Side-chain swaps in a minibinder against a bacterial DUF1285 protein

The target was a bacterial DUF1285 domain-containing protein.

Target sequence: MTEEQQWSFPLSEGELLPCGIVIDREGDWYYQGSRMHRADIVSHLCQHLGRDESSGLYIIQMGKQRCYLEVEDTPLVITGVLHTAEREGDKPEQLLLAIKHLETRESLDPESLWIGEQNVLYCRVMEGGIPARFLRPAYYQLAEFIQEDKEQNRFYLSLGGKRFYIGINPG

Starting binder: MTDEEIEEIKESLQKLVRKYRRSGDKKGRQKALRFALPAYIELLKKMSEEQFERYGEKFEKLLEEIQ

In silico complex, binder last:
């Protein structure tokens, strides 16, 4: 195989190629049907996750090179929630999200929360561009901050003395 | 997969990046190298943890240089 044959192919202009990766509802990655067990590789690729604006597909992008992912529910999942209390300043309380395959924690945007089918909770992460499903343990951790407004028959997140009502549409 | 095989693959990508950098045809370069990221993902699966530590960032930088 020549060097050019390995890295380049005659392709239709503008076609977005598949990465060969499926992300299931638990946030596990599969390459060509086989579970990807290497955490270092998955974390490396996950750091380059994005969304293609023209197609709406989720992608891996390195520079201008892109390929699309097949995603069963959300491309990211929340594995844990950590409450932080401010010691100084006027900053409000925060809930930090542990996101599967990523080492950096991200603060929850309370206005991005929504309830999907079967009462699964979701939010948006990575500057509001990427949806994330709360896995069961993270759901129970978050639920400690969720209360019912019986007058409106709605649920809200109670954080920093504010009520953030939780809708049913992706935020 | 051997370190020598990975080095050969890295050098082949470097040669393609250099070859097309001077083309003056940005769309032709991007079209010719569109498979580079999927091929890199396939290569990652074949690397050991030690090989990924040595080569992962190098391939990432090469892919990012494809403009």
């Amino acid at each position: 195989m020549t060097e050019e044959q390995q890295w380049s192919f005659p392709l239709s202009e503008g076609e977005l190629l598949p990465c060969g990766i499926v992300i299931d509802r638990e946030g596990d990655w599969y390459y060509q049907g086989s579970r990807m067990h290497r955490a270092d590789i998955v974390s490396h690729l996950c750091q380059h996750l994005g969304r293609d604006e023209s197609s709406g597909l989720y992608i891996i992008q390195m520079g201008k090179q892109r390929c699309y992912l097949e995603v069963e529910d959300t491309p990211l999942v929340i594995t844990g929630v950590l409450h932080t209390a401010e010691r100084e300043g006027d900053k409000p309380e925060q809930l930090l999200l542990a996101i599967k395959h990523l080492e950096t924690r991200e603060s929850l945007d309370p206005e991005s929360l929504w309830i999907g089918e079967q009462n699964v909770l979701y939010c948006r992460v990575m500057e509001g561009g990427i949806p994330a499903r709360f896995l069961r343990p993270a759901y129970y951790q978050l639920a400690e901050f969720i209360q019912e407004d019986k007058e409106q028959n709605r649920f809200y997140l109670s954080l920093g003395g504010k009520r953030f009502y939780i809708g049913i549409n992706p935020g | 997969m051997t370190d020598e095989e990975i080095e050969e693959i890295k050098e082949s990508l470097q040669k393609l990046v250099r070859k097309y950098r001077r083309s003056g045809d940005k769309k032709g370069r991007q079209k010719a190298l569109r498979f580079a990221l999927p091929a890199y993902i396939e290569l990652l699966k074949k690397m050991s943890e030690e090989q990924f530590e040595r080569y992962g960032e190098k391939f990432e930088k090469l892919l990012e240089e494809i403009q």

All structures and binding outcomes here were computed, not measured.

The first mutant was L13M+R34E. Binder L13 had rested on target W7, while R34 lay against target L11 and E15 and hydrogen-bonded to the backbone of S12 and E15. This binder was predicted to be a far weaker hit than the starting design, which remained the running best. M13 made no steady contact, and E34 kept only the E15 backbone bond. A negative charge beside that acidic stretch may have hurt, though either swap could be responsible.

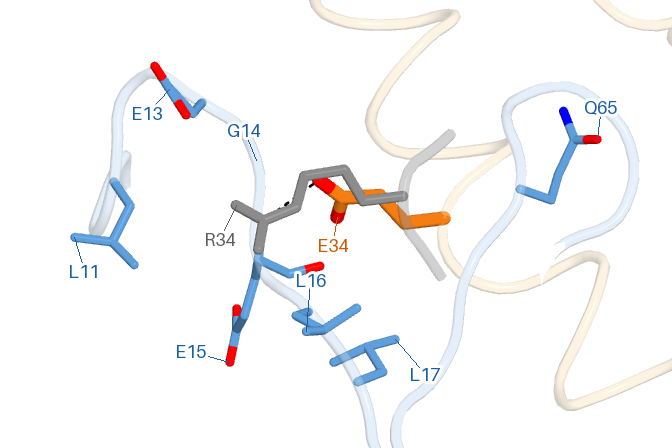
R34E near target L11, E15 and L17, with the old side chain gray, the new one orange and target residues blue. In every panel, a dashed line is a polar contact in that particular model; the discussion ignores those that don't recur across predictions.

R34N+L37V changed the same arginine along with L37, which had nestled among target I60, M62, Q65, R66 and C67. The variant's predicted affinity sank far below the running best. N34 touched only target L17, and V37 only Q65 and C67. Both shorter side chains apparently lacked reach.

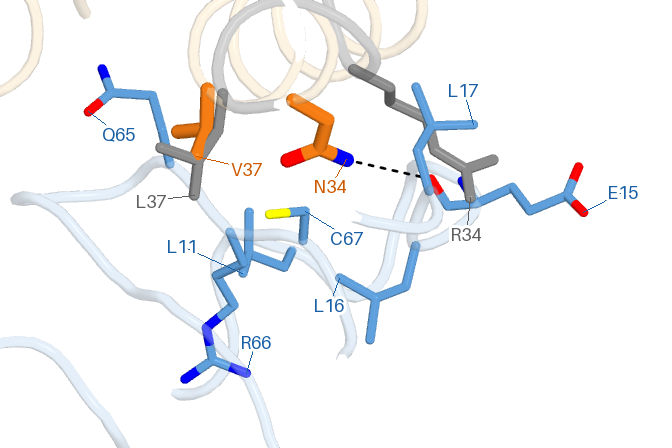
R34N+L37V near target E15, L17, Q65 and C67, with the old binder laid onto the new pose.

K45M replaced a lysine lying against target Y31. The variant bound the target better in the model and became the running best. M45 kept Y31 and added target M36, probably because an uncharged, flexible chain suits an aromatic ring and another methionine better than a charged tip does.

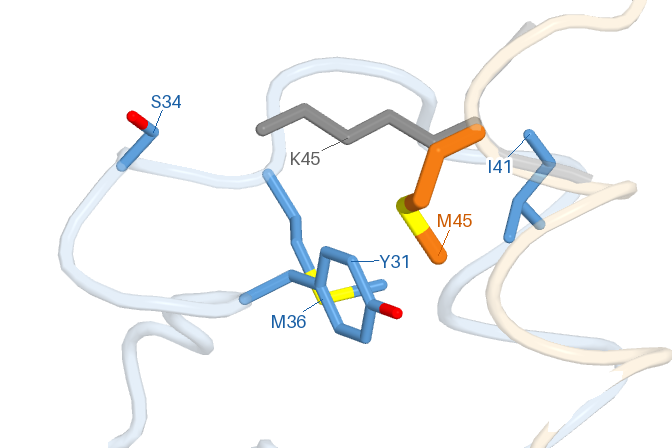
K45M with target Y31 and M36.

K27R, built on K45M, changed a residue with no steady target contact. With this swap, the binder was expected to bind about as strongly, so it was not kept. R27 formed a salt bridge with target E13, but exposed charge pairs compete with water and often add little.

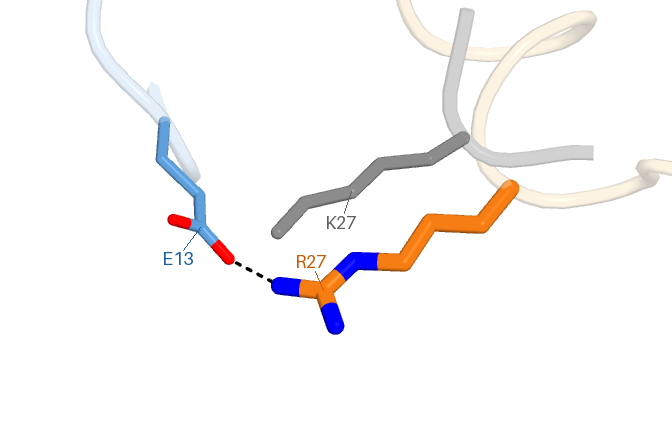
K27R with target E13.

In I41L+L63R, binder I41 had contacted target C19, I21, Y31 and L45, and L63 had leaned on target M62. The mutant came out as a much weaker predicted hit than the running best. L41 held only C19 and L45. R63 hydrogen-bonded to target M62 and Q65, but the binder's first helix lost contacts with target W7. The new polar bonds seemingly could not offset the lost packing.

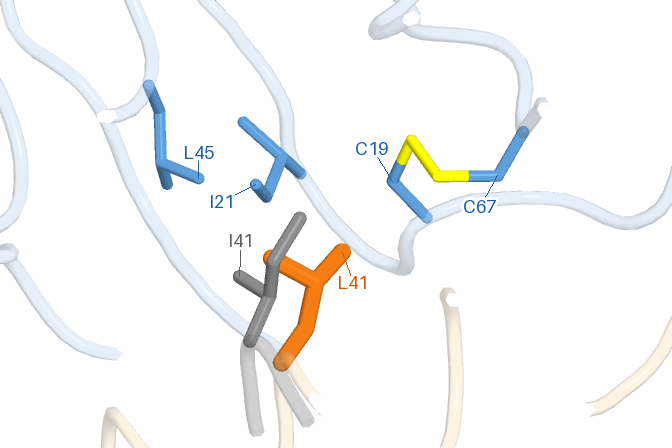
I41L with target C19, I21 and L45, the old binder laid onto the new pose.

I41V+E64Q paired another swap at that isoleucine with one at E64, which had touched target G63. Computed affinity stayed about level with the running best, and neither swap was retained. V41 held target I21 and Y31, and Q64 reached M62 as well as G63. Valine branches near the backbone as isoleucine does, which may explain the tolerance.

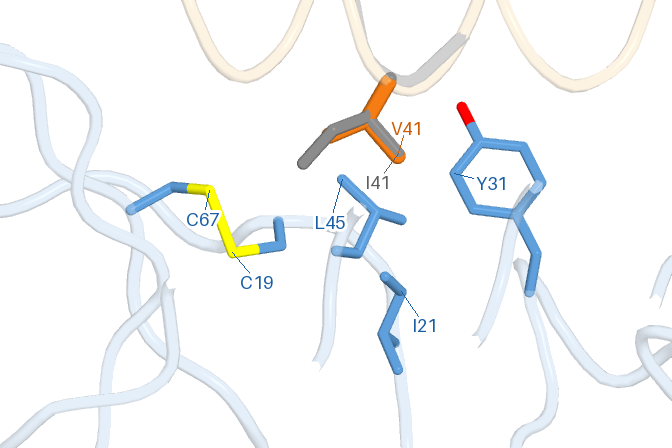
I41V with target C19, I21, Y31 and L45.

S48Y altered a loop serine whose backbone hydrogen-bonded to target R38. The variant was predicted to bind far worse. Y48 only grazed R38, the pose shifted, and binder I9 and S12 let go of target W7. The ring was probably too bulky for the loop to stay in place.

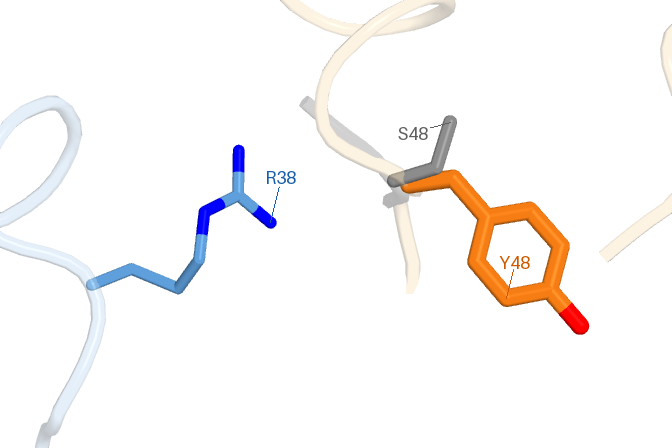
S48Y with target R38.

I9L+L63V changed residues resting on target W7 and M62, respectively. Edited this way, the binder was modelled to bind less strongly. L9 still touched W7, but V63 traded M62 for target Q65, and binder S12 lost its hydrogen bond to W7. Valine may have been too short for M62, although the two swaps could not be separated.

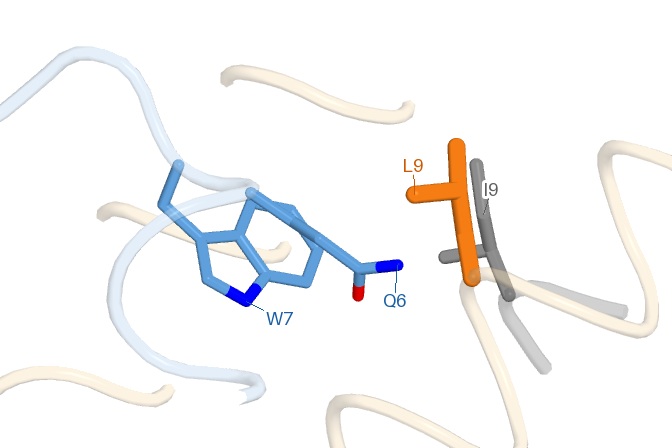
I9L with target Q6 and W7.

L16G+A39N replaced two residues that both sat against target W7. The prediction was a hit comparable to the running best, which stayed K45M. G16 had no steady contact, while N39 hydrogen-bonded to the backbone of target Q6. Either those W7 contacts mattered little or the new bond compensated.

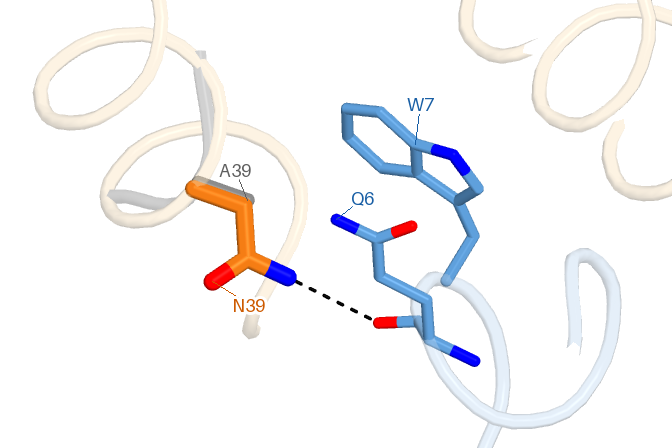
A39N with target Q6 and W7.

In E42Q+E60V, binder E42 had only brushed target Y31, while E60 had lain against target H44 and H48 and hydrogen-bonded to H48. Predicted affinity rose above the running best, so both swaps were carried forward with K45M. Q42 still just brushed Y31, and V60 settled against target M62. Hydrophobic packing may have outweighed the lost bond, and shedding two negative charges may have helped against an acidic target.

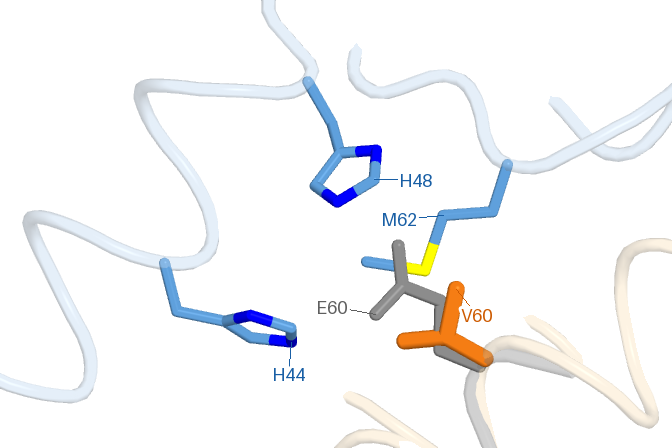
E60V with target H44, H48 and M62.

P38S+L63F changed a proline touching target L17 and the leucine on target M62. The variant bound about as well as the new running best in the model and was set aside. S38 hydrogen-bonded to the backbone of target P18, and F63 covered M62 and Q65. Phenylalanine plausibly preserved the hydrophobic contact that leucine had supplied.

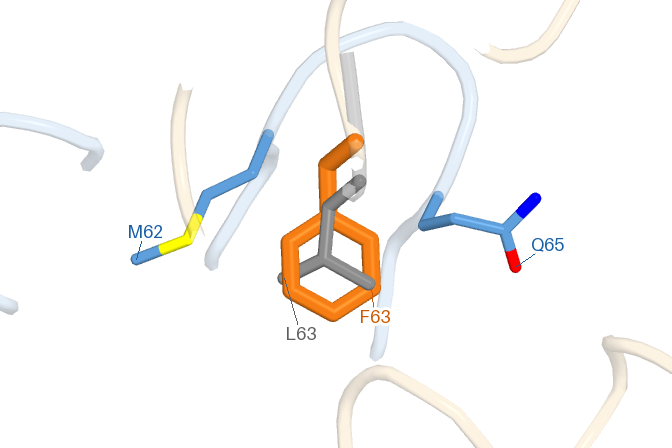
L63F with target M62 and Q65.

Y40H+M47D came next. Binder Y40 had pressed against target H44 and M62 and hydrogen-bonded to H44, and the M47 backbone had bonded to target R38. The pair was expected to make the binder bind far less strongly. No reliable bound arrangement emerged, so there were no new contacts to explain the result. Shrinking the ring or putting a charge in place of methionine could each have done it.

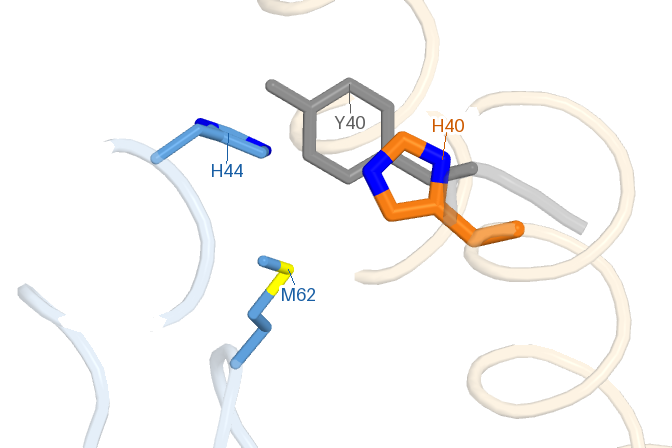
Y40H with target H44 and M62.

A36L+I66F involved two neighbors of target Q65, which A36 had skimmed and I66 had rested on. This binder was a comparable predicted hit, leaving the running best unchanged. L36 still only skimmed Q65, and F66 bonded to it through its backbone. The added bulk apparently found nothing to fill.

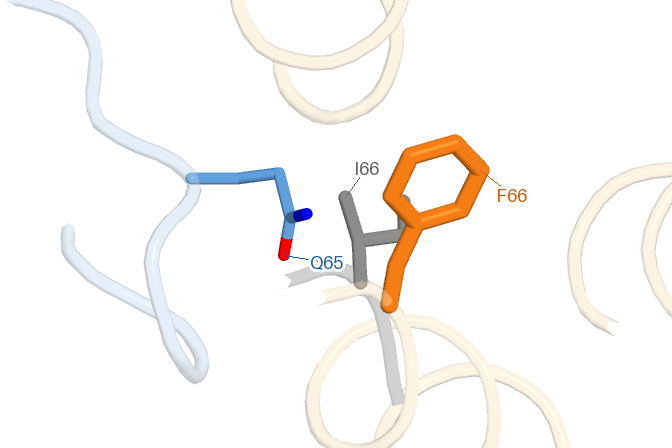
I66F with target Q65.

A36L+G56A combined that alanine swap with one at a glycine lacking any steady contact. Modelled affinity again stayed about level, and neither was adopted. L36 hardly met target Q65 and A56 hardly met target H44, probably too little contact to matter.

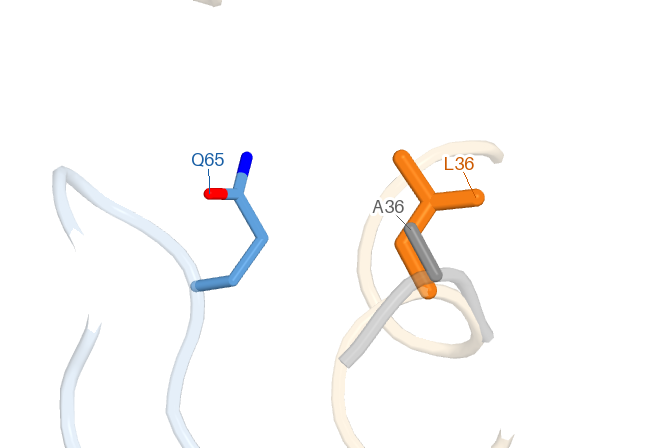
A36L with target Q65.

M47Y+F52Y changed the methionine whose backbone bonded to target R38, plus F52, which lay on target D40 and H44. The variant was computed to bind much worse. Both tyrosines kept those contacts, but binder S48 lost its backbone bond to R38. As with S48Y, a ring may have distorted the loop, though the new hydroxyl at 52 could also have contributed.

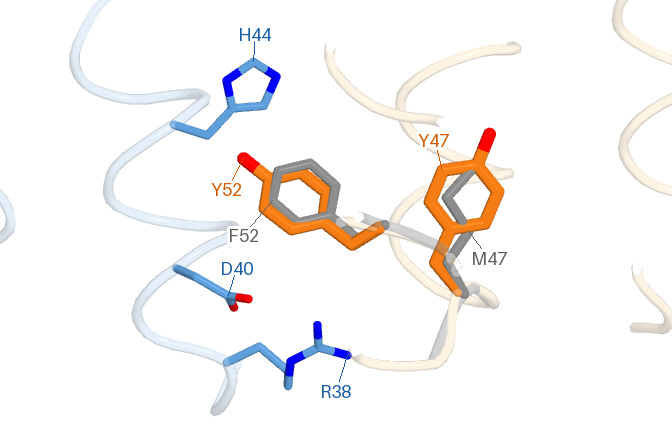
M47Y+F52Y with target R38, D40 and H44, the old binder laid onto the new pose.

F52V alone removed the ring from beside target D40 and H44. With it, the binder was predicted to bind about as strongly, and F52 stayed. V52 made only glancing contact with target R38, D40 and I41, while binder M45 picked up target I41 and V60 picked up H48. The ring seemed dispensable, perhaps because neighbors compensated.

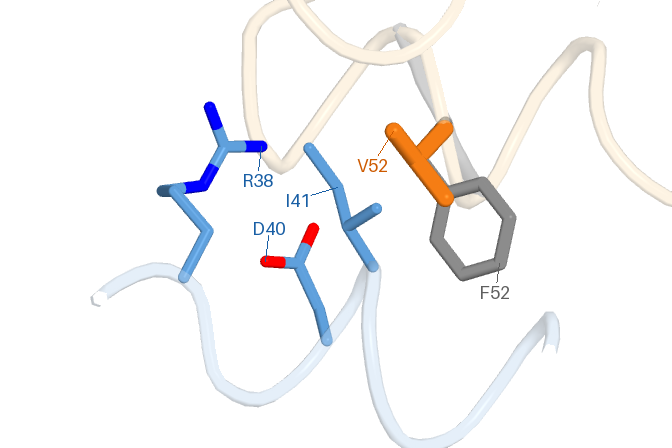
F52V with target R38, D40 and I41, the old binder laid onto the new pose.

I41V was then tried alone, on an isoleucine now touching target C19, Y31 and L45. It gave a predicted hit comparable to the running best and was not kept. V41 contacted target I21 and Y31 as before, suggesting that either beta-branched residue suited this patch.

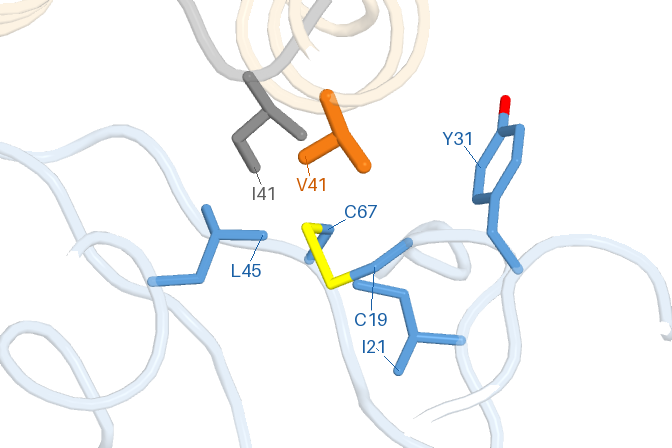
I41V with target C19, I21, Y31 and L45.

S48T revisited the serine whose backbone bonded to target R38. Expected affinity stayed about level, so serine remained. T48 preserved the bond, as tyrosine had not, presumably because it was small enough to leave the loop undisturbed.

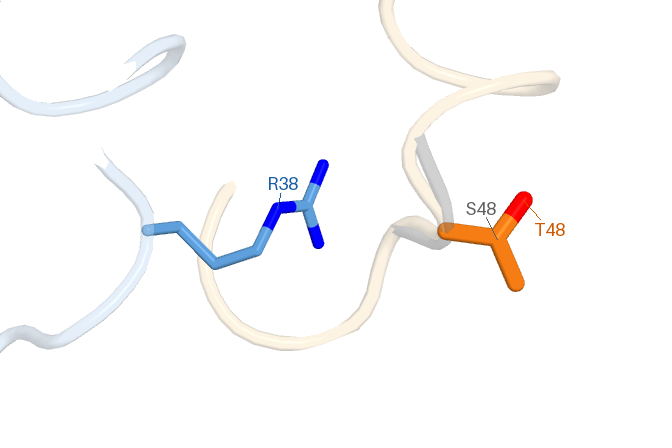
S48T with target R38, the old binder laid onto the new pose.

V60A trimmed the valine resting on target M62. The variant bound worse in the prediction. A60 scarcely reached target H44 or M62. Since alanine is also uncharged, this suggested that valine contributed packing, beyond just removing the glutamate.

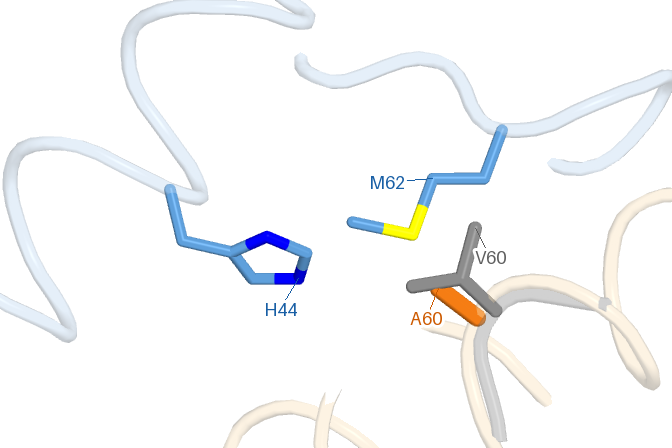
V60A with target H44 and M62, the old binder laid onto the new pose.

The best design overall was E42Q+K45M+E60V, which had a confidently modelled interface and was predicted to bind better than the start.

Final binder: MTDEEIEEIKESLQKLVRKYRRSGDKKGRQKALRFALPAYIQLLMKMSEEQFERYGEKFVKLLEEIQ

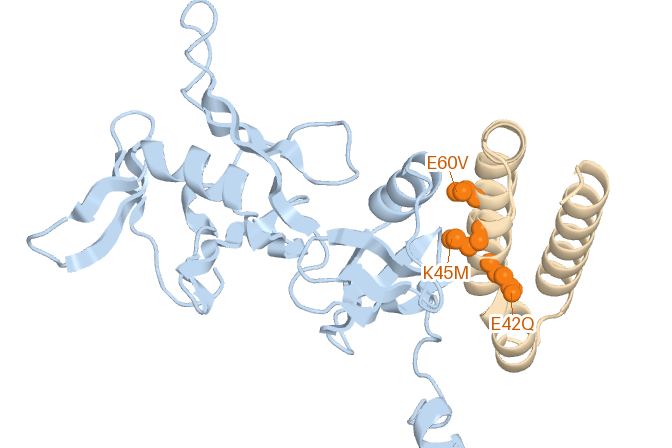
The whole final complex, with the target pale blue, the binder pale orange and the changed side chains as orange spheres.

Taken together, the predictions favored hydrophobic side chains of the right size: methionine at binder 45 for target Y31 and M36, valine at 60 and leucine or phenylalanine at 63 for target M62, and isoleucine or valine at 41 near target Y31. They also favored a small residue at 48, keeping the loop backbone bonded to target R38. Binder R34 near target L17, L37 against target I60 and C67, Y40 on target H44 and M47 in the loop looked worth preserving, although each was only changed in a pair.

The predictions argued against a bulky ring in that loop, alanine at 60, and giving up packing for polar bonds as in I41L+L63R. An extra salt bridge from binder 27 or more bulk at 36 and 66 brought no clear predicted gain.